Redesigning an antibody against a Thermococcus Cdc6 domain

An arginine on a target helix meets a tyrosine and two acidic side chains of the starting antibody. It belongs to a Cdc6 C-terminal domain-containing protein from Thermococcus. All structures and binding effects described here are computed predictions, not laboratory measurements.

Target: MPRRPKYPSEVKVAIPKEITVLYETPILEILLTKNEAEMAERIINHIKTNGRLWPDEWKVIIPTKSSRDIQLYYRTLKKLVSLGLIGRGKEGSFILSGELSRKLTVMIEKVNALIGGV

Starting Fv: VH: QVQLQQSGPRLVRPSQTLSLTCAISGDSVSSSSSFWSWIRQSPSRGLEWLGRTYYDDQWEDDYAVSVKSRITVNPDTSRNQFTLQLNSVTPEDTALYYCARIGASEDDPANGFDYWGQGTLVTVSS VL: QSALTQPASVSGSPGQSITISCTGTSSDDVDMTLISWYQQHPDKAPKVLLYEVSKRPSGVSSRFSGSKSGNTASLTISGLQAEDQADYHCSSLEFDGRQVFGGGTKLTVL

A model of the two together, with the target as the first chain:
């Protein structure tokens, strides 16, 4: 039986002090570091084009075969799963996921409930 | 060339915190091409990777599942070193502890531990 | 339990070739293309012999070679010498980015 990868229970993100900066920043750069956001774009685009990402496909994703890019790939992949932008598919593969969008919708509902008496 | 020099106590009582230091020369703990690990060795378990720290836009750490609730690996850029803290030790934590680097040249990057500290035998007993 | 399995011991006579195996316990856990091999003499830190299955760092004898077939990597030592008596460890990267070592193999030179 394949061993499931271990994913972090939380992801640390930088939140700008002013909300207007948040609206102007690409979503991946809000959620991830700049290097991770670039790698995430490669991963997400691959899945969009091919339907899924298989465990051994990191070799076609990373720009160079270096220890740094290999670790950046795995770190970014784990963060994307934890955030709910991708999810586990069959046989260890990864697919796009709507989980983050659903979680954010719940947060929107909570904000609306808080201020709904305005 | 890169050298890793370990220091720290050799005897720790159960329930205490094991703390070891690995001082680096010939490289920087904040180098974006280097990964700094702690590895231990015992007769019953052989070599066991415990965790690492490294810098890539920010400090990152990863820990083995078996110890992740008790371990912290911290860089210290001002002293160019990194440390292991392993909390709540038991006699099962008795082992020879190594620090080690994964580094790679630009032409032939490798996932291999190319430099190791000298080793520190830590005994956990009352 | 380690994701990499090695035989506990192997032996050979001077001049012979011997092979030490390193097998992933699950085909989905470990990237066998990134296997590295380490030699460890008593009371010494391990020393890297090979990385990426078969690549040999400068200063390592060509008597040490590596290969991989499916989920098993192999270290071959040709022209066995007394100084080769040591422990041998394999290591690689799990597909979640964590490092792992095999259980180690004691080589005895008879």
């Amino acid at each position: 039986m394949p061993r499931r990868p271990k994913y972090p229970s939380e992801v640390k993100v930088a939140i700008p002090k002013e909300i207007t900066v948040l609206y102007e920043t690409p979503i991946l750069e809000i959620l991830l570091t700049k290097n991770e956001a670039e790698m995430a774009e490669r991963i997400i685009n691959h899945i969009k084009t091919n339907g899924r990402l298989w465990p051994d496909e990191w070799k076609v994703i990373i720009p160079t075969k270096s220890s740094r890019d290999i670790q950046l790939y795995y770190r970014t992949l784990k963060k994307l799963v934890s955030l709910g932008l991708i999810g586990r598919g069959k046989e260890g593969s990864f697919i796009l996921s709507g989980e983050l969008s659903r979680k954010l919708t719940v947060m929107i509902e909570k904000v609306n409930a808080l201020i709904g008496g305005v | 060339q890169v050298q890793l020099q370990q220091s720290g106590p050799r005897l720790v009582r159960p329930s205490q915190t094991l703390s070891l230091t690995c001082a680096i020369s010939g490289d920087s703990v904040s180098s974006s091409s280097s990964f700094w690990s702690w590895i231990r060795q015992s007769p019953s378990r052989g070599l066991e990777w415990l965790g690492r720290t490294y810098y890539d836009d920010q400090w990152e750490d990863d820990y083995a599942v078996s110890v992740k609730s008790r371990i912290t690996v911290n860089p210290d850029t001002s002293r160019n070193q990194f440390t292991l803290q392993l909390n709540s030790v038991t006699p099962e934590d008795t082992a020879l502890y190594y620090c080690a680097r994964i580094g790679a040249s630009e032409d032939d990057p490798a996932n291999g531990f190319d430099y190791w500290g000298q080793g520190t035998l830590v005994t956990v007993s009352s | 339990q380690s994701a990499l399995t090695q035989p506990a011991s192997v032996s050979g006579s001077p001049g012979q070739s011997i092979t030490i195996s390193c097998t992933g316990t699950s085909s989905d856990d470990v990237d066998m293309t990134l296997i590295s091999w380490y030699q460890q003499h008593p009371d010494k830190a391990p020393k890297v012999l090979l990385y990426e299955v078969s690549k040999r760092p400068s200063g390592v004898s060509s008597r040490f070679s590596g290969s991989k077939s499916g989920n098993t990597a192999s270290l071959t030592i040709s022209g066995l010498q007394a100084e080769d008596q040591a422990d041998y460890h394999c290591s690689s990267l799990e597909f979640d980015g964590r490092q792992v070592f095999g259980g180690g193999t004691k080589l005895t030179v008879l």

Binder residues carry H: (heavy chain) or L: (light chain), and unprefixed residues belong to the target. Numbering is sequential along each chain. Each design modifies the incumbent, the best so far.

The first design is H:E60→H + L:E94→W. H:E60 forms salt bridges with that arginine, R75, and with K79, but lies near the like-charged E36. L:E94 grazes Y74. The variant's predicted grip is tighter than before, and it becomes the incumbent. H:H60 rests against R75, while L:W94 has no steady partner. Less repulsion from E36 may help in this setting, but neither change can be credited alone.

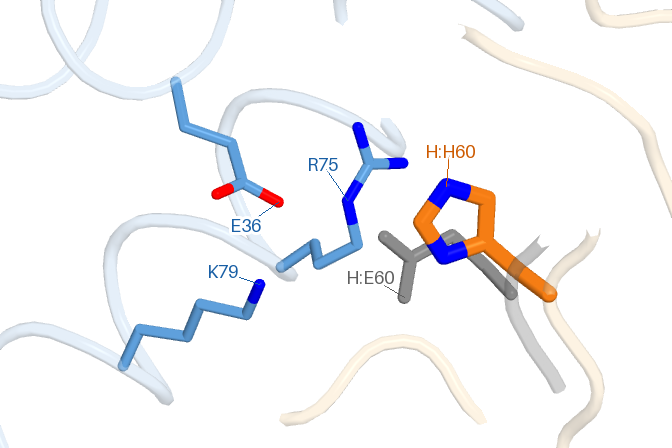
H:E60→H, with the old side chain gray, the new one orange, and target residues E36, R75 and K79 blue. Dashes in these pictures mark polar contacts in a single prediction; the text goes by what most predictions agree on, which may be fewer bonds.

H:P109→H replaces a CDR-H3 proline that brushes S67. Predicted engagement fades, so the proline stays. The histidine makes no lasting contact, and H:G103 and H:E106 lose their holds on S67 and T64, respectively. Proline's rigidity probably positions these neighbours.

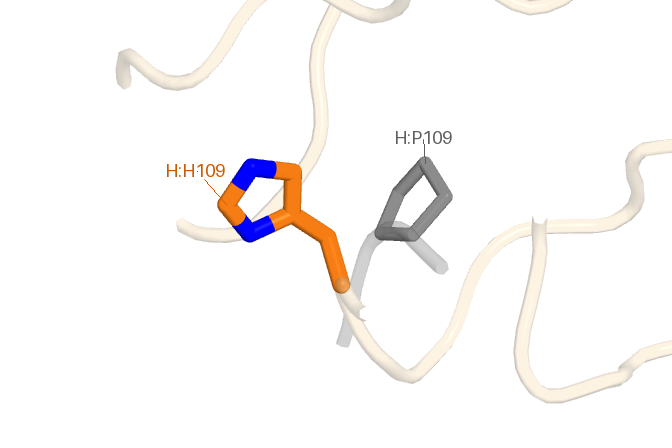
H:P109→H, with no target residue close enough to draw.

Next comes H:R52→Y + H:H60→Q + L:L34→W + L:K55→D. H:R52 hydrogen-bonds to Q71, H:H60 touches R75, L:L34 lies against W58 and I70, and L:K55 sits near K65. Carrying these changes, the binder is greatly impaired in predicted binding. Both heavy-chain positions keep their partners and L:W34 adds Y74, but hydrogen bonds to W58 and N35 disappear elsewhere. The tryptophan may crowd CDR-L1, though its effect is not isolated.

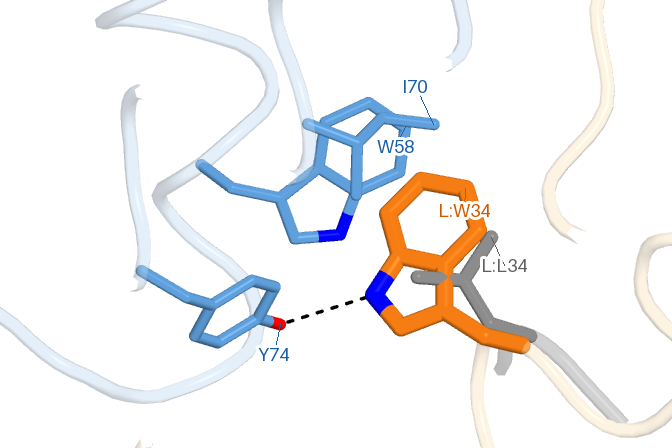
L:L34→W beside W58, I70 and Y74, with the old binder laid onto the new pose.

In H:S105→D + H:N111→D + L:F95→V + L:G97→H, the original serine skims S66 and the phenylalanine contacts P55 and Y74. The asparagine and glycine backbones hydrogen-bond to S67 and Q71, respectively. The modelled grip is looser, and the incumbent stands. L:V95 and L:H97 keep their partners and add others, but H:D105 touches nothing steadily, and both H:D111 and H:G103 lose their bonds to S67. A disturbed CDR-H3 may outweigh the light-chain gains.

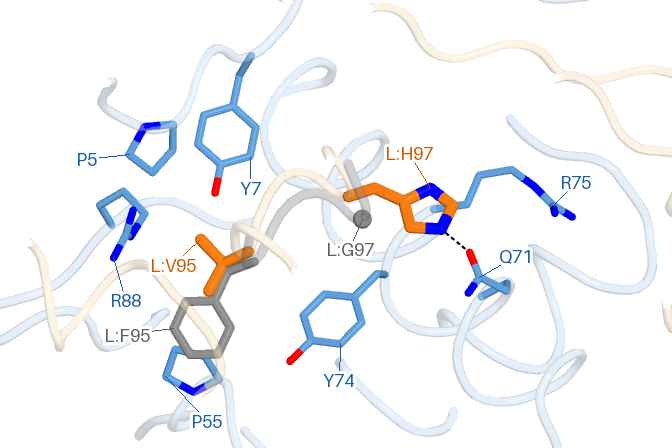
L:F95→V + L:G97→H near P5, P55, Q71 and Y74, with the old binder laid onto the new pose.

H:D56→Y + H:A104→T + L:L93→Y + L:G97→P replaces an aspartate salt-bridged to R68 and R75, an alanine grazing S66 through R68, a leucine against Y74, and the glycine bonded to Q71. Engagement is expected to fade sharply, and the design is dropped. No reliable pose emerges, so new contacts cannot be read. Losing the salt bridges and constraining the backbone with proline are both plausible costs.

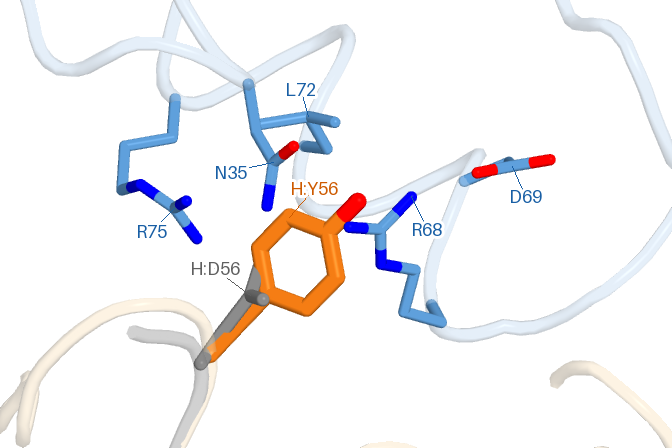
H:D56→Y near R68 and R75, with the variant laid onto the earlier pose.

H:H60→Y + H:A104→S + H:E106→D + H:N111→G alters the histidine on R75 and three CDR-H3 residues along the stretch from T64 to R68. With these changes, predicted binding is severely impaired relative to the incumbent. The pose is too uncertain to explain why, although a shorter acid and a flexible glycine could unsettle the loop.

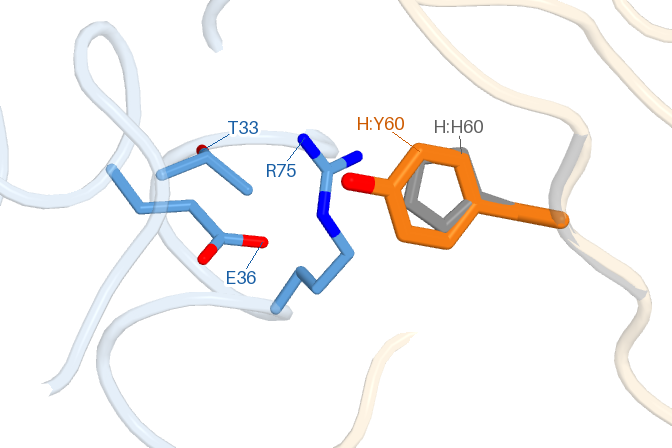
H:H60→Y near T33, E36 and R75, with the variant laid onto the earlier pose.

H:A110→F enlarges an alanine in faint contact with K65, S67 and I70. The computed grip is far looser, so the alanine remains. The ring only skims K65 and S67, the pose shifts, and contacts with T64, S67 and Q71 are lost elsewhere. A broad, rigid ring apparently fits this spot poorly.

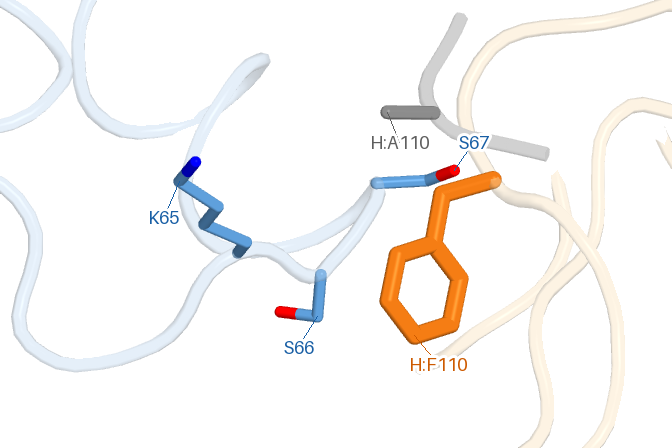
H:A110→F beside K65, S66 and S67, with the old binder laid onto the new pose.

L:T33→D changes a CDR-L1 threonine that touches the target's D56 and hydrogen-bonds to W58. Predicted engagement intensifies, making this the incumbent. The aspartate forms a salt bridge with K59. Elsewhere, H:A104 gains a backbone hydrogen bond to R68 as H:G103 loses its bond to S67. This change acts alone, and charge pairing is the likeliest reason.

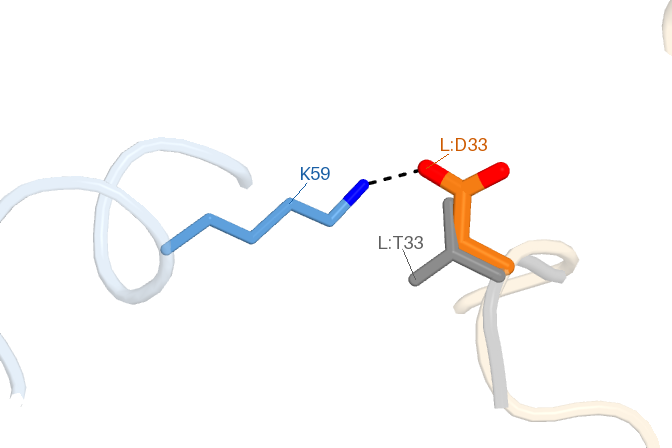
L:T33→D beside K59, with the old binder laid onto the new pose.

In H:D57→E + H:A110→G + L:D29→E + L:L93→F, the outgoing H:D57 contacts T33 and N35, H:A110 brushes K65, S67 and I70, L:D29 touches P2, and L:L93 touches Y74. The binder is heavily impaired in modelled binding and is set aside. H:E57 keeps its partners, H:G110 bonds to S67, L:E29 lets go, and L:F93 moves to Q71. Contacts lost elsewhere with N35, T64 and R68 may matter, but they identify no single culprit.

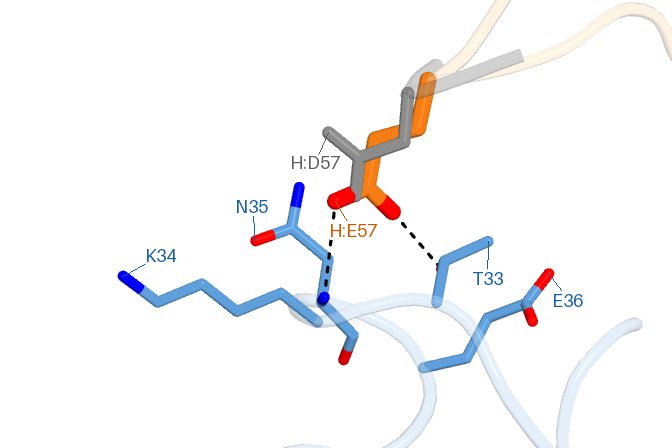
H:D57→E beside T33, K34, N35 and E36.

H:A110→L + H:G112→A + L:P57→A + L:R98→T changes the same lightly touching alanine and three residues without steady target contact. The predicted grip is tighter, and all four changes enter the incumbent. H:L110 nestles against K65, S66 and I70, while the other three remain unengaged and CDR-H2 loses some contact with N35. Leucine may fill space that a ring cannot, though its companions could contribute indirectly.

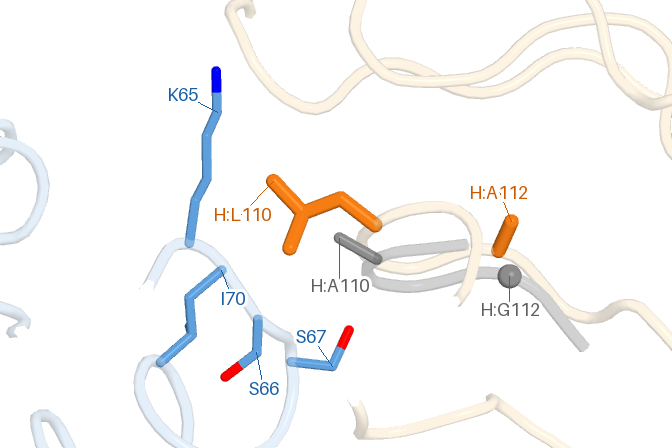
H:A110→L + H:G112→A near K65, S66, S67 and I70.

H:D56→W + L:D29→Q + L:D31→V + L:W94→D follows. H:D56 pairs with R68 and R75, L:D31 holds W58 and K59, L:D29 grazes R3, and L:W94 now leans on R3. Computed engagement fades, leaving the incumbent in place. H:W56 lies against R68 and L72, L:V31 meets W58 and Y74, and the other two lack steady partners. Nonpolar packing seems not to repay the lost salt bridges.

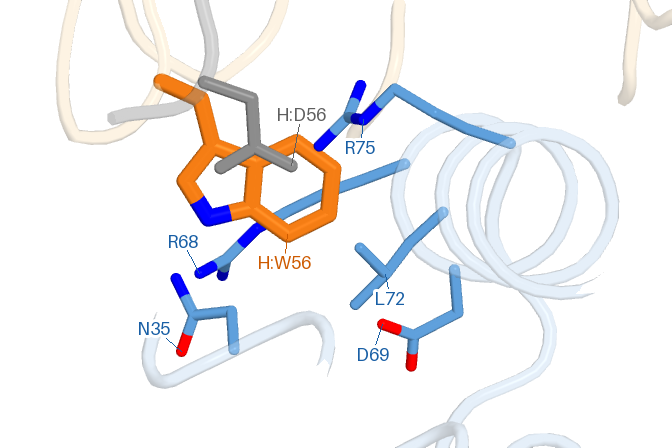
H:D56→W near R68, L72 and R75.

H:D56→Y + L:D33→N + L:E52→Q + L:G97→W replaces the acids paired with R68 and R75, with K59, and with K65, plus the glycine bonded to Q71. Carrying this set, the binder is predicted to be greatly impaired, and nothing is kept. No dependable pose is found. Removing three negative charges opposite a basic surface is a plausible cause.

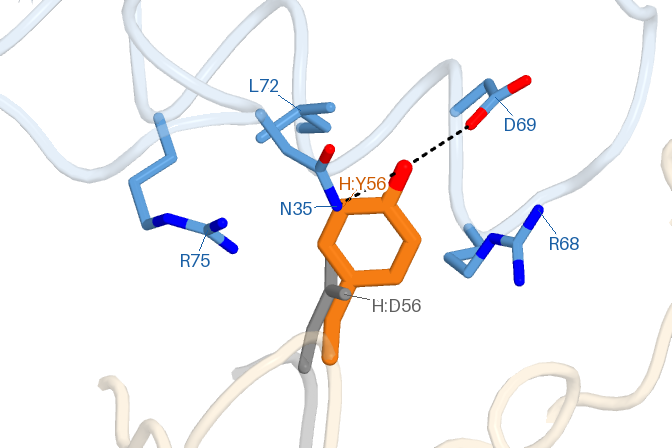
H:D56→Y near N35, R68 and R75.

H:H60→E + L:W94→E restores two starting residues in place of the histidine on R75 and the tryptophan on R3. The predicted grip is about as tight as before, so the incumbent stays. H:E60 regains its salt bridge with R75 and its closeness to E36, and L:E94 grazes Y74. Attraction and repulsion may roughly cancel here, and the pair's earlier benefit appears to depend on the surrounding sequence.

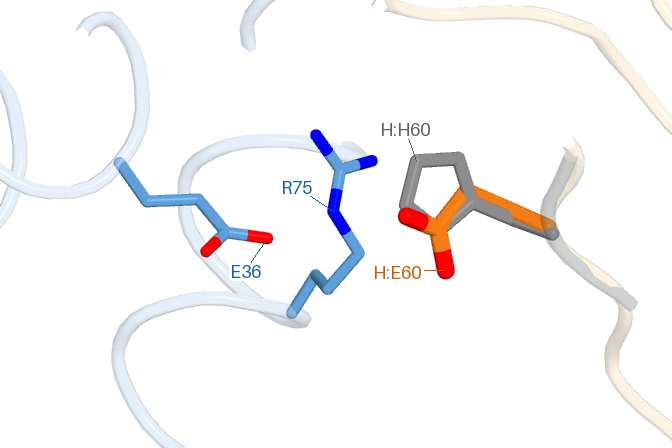
H:H60→E beside E36 and R75.

In H:D56→E + H:A104→F + H:L110→Y + L:K55→N, the original aspartate pairs with R68 and R75, the alanine holds R68, the leucine meets K65, S66 and I70, and the lysine neighbours K65. Engagement is predicted to fall steeply, and the pose cannot be trusted. Two aromatic rings may overcrowd CDR-H3, or the longer acid may sit badly.

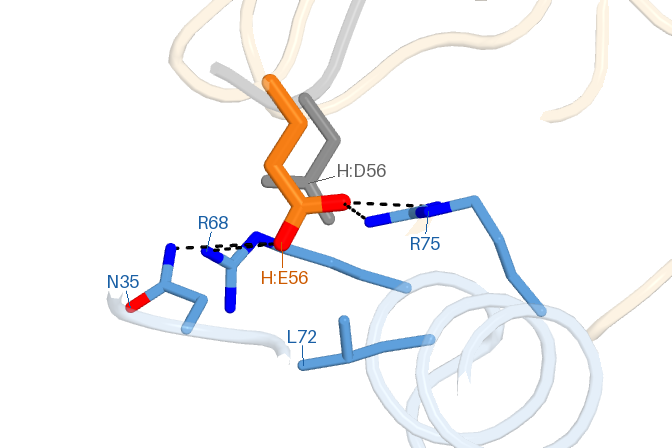
H:D56→E near N35, R68, L72 and R75.

The best design overall carries H:E60→H + H:A110→L + H:G112→A + L:T33→D + L:P57→A + L:E94→W + L:R98→T. It is predicted to bind far better than the start, with a confidently modelled interface.

Final Fv: VH: QVQLQQSGPRLVRPSQTLSLTCAISGDSVSSSSSFWSWIRQSPSRGLEWLGRTYYDDQWHDDYAVSVKSRITVNPDTSRNQFTLQLNSVTPEDTALYYCARIGASEDDPLNAFDYWGQGTLVTVSS VL: QSALTQPASVSGSPGQSITISCTGTSSDDVDMDLISWYQQHPDKAPKVLLYEVSKRASGVSSRFSGSKSGNTASLTISGLQAEDQADYHCSSLWFDGTQVFGGGTKLTVL

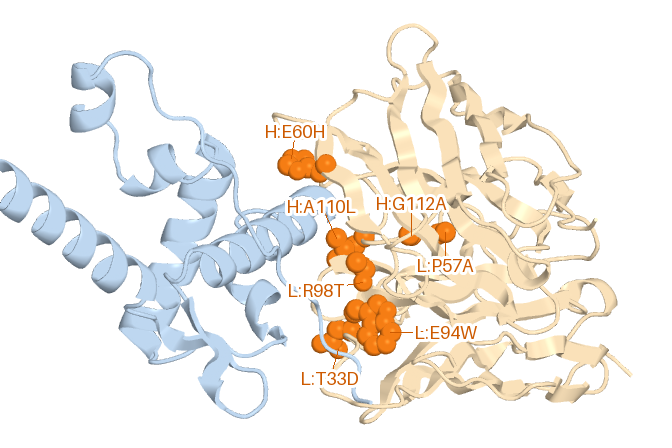
The final complex, target pale blue and binder pale orange, with side chains that differ from the start as orange spheres.

The predictions favor acids facing this target's basic residues: H:D56 at R68 and R75, L:D31 and L:D33 at K59, and L:E52 at K65. Of these, only L:D33 is tested alone. They also favor leucine at H:110 and L:34, both against I70, while H:60 appears to accept histidine or glutamate. H:F35, H:R52 and L:G97 hold Q71, and CDR-H3 follows T64 through R68 using H:E106 and the backbones of H:A104 and H:N111, probably supported by H:P109. The predictions argue against replacing that proline with histidine, placing an aromatic ring at H:110, or stripping away the paired acids.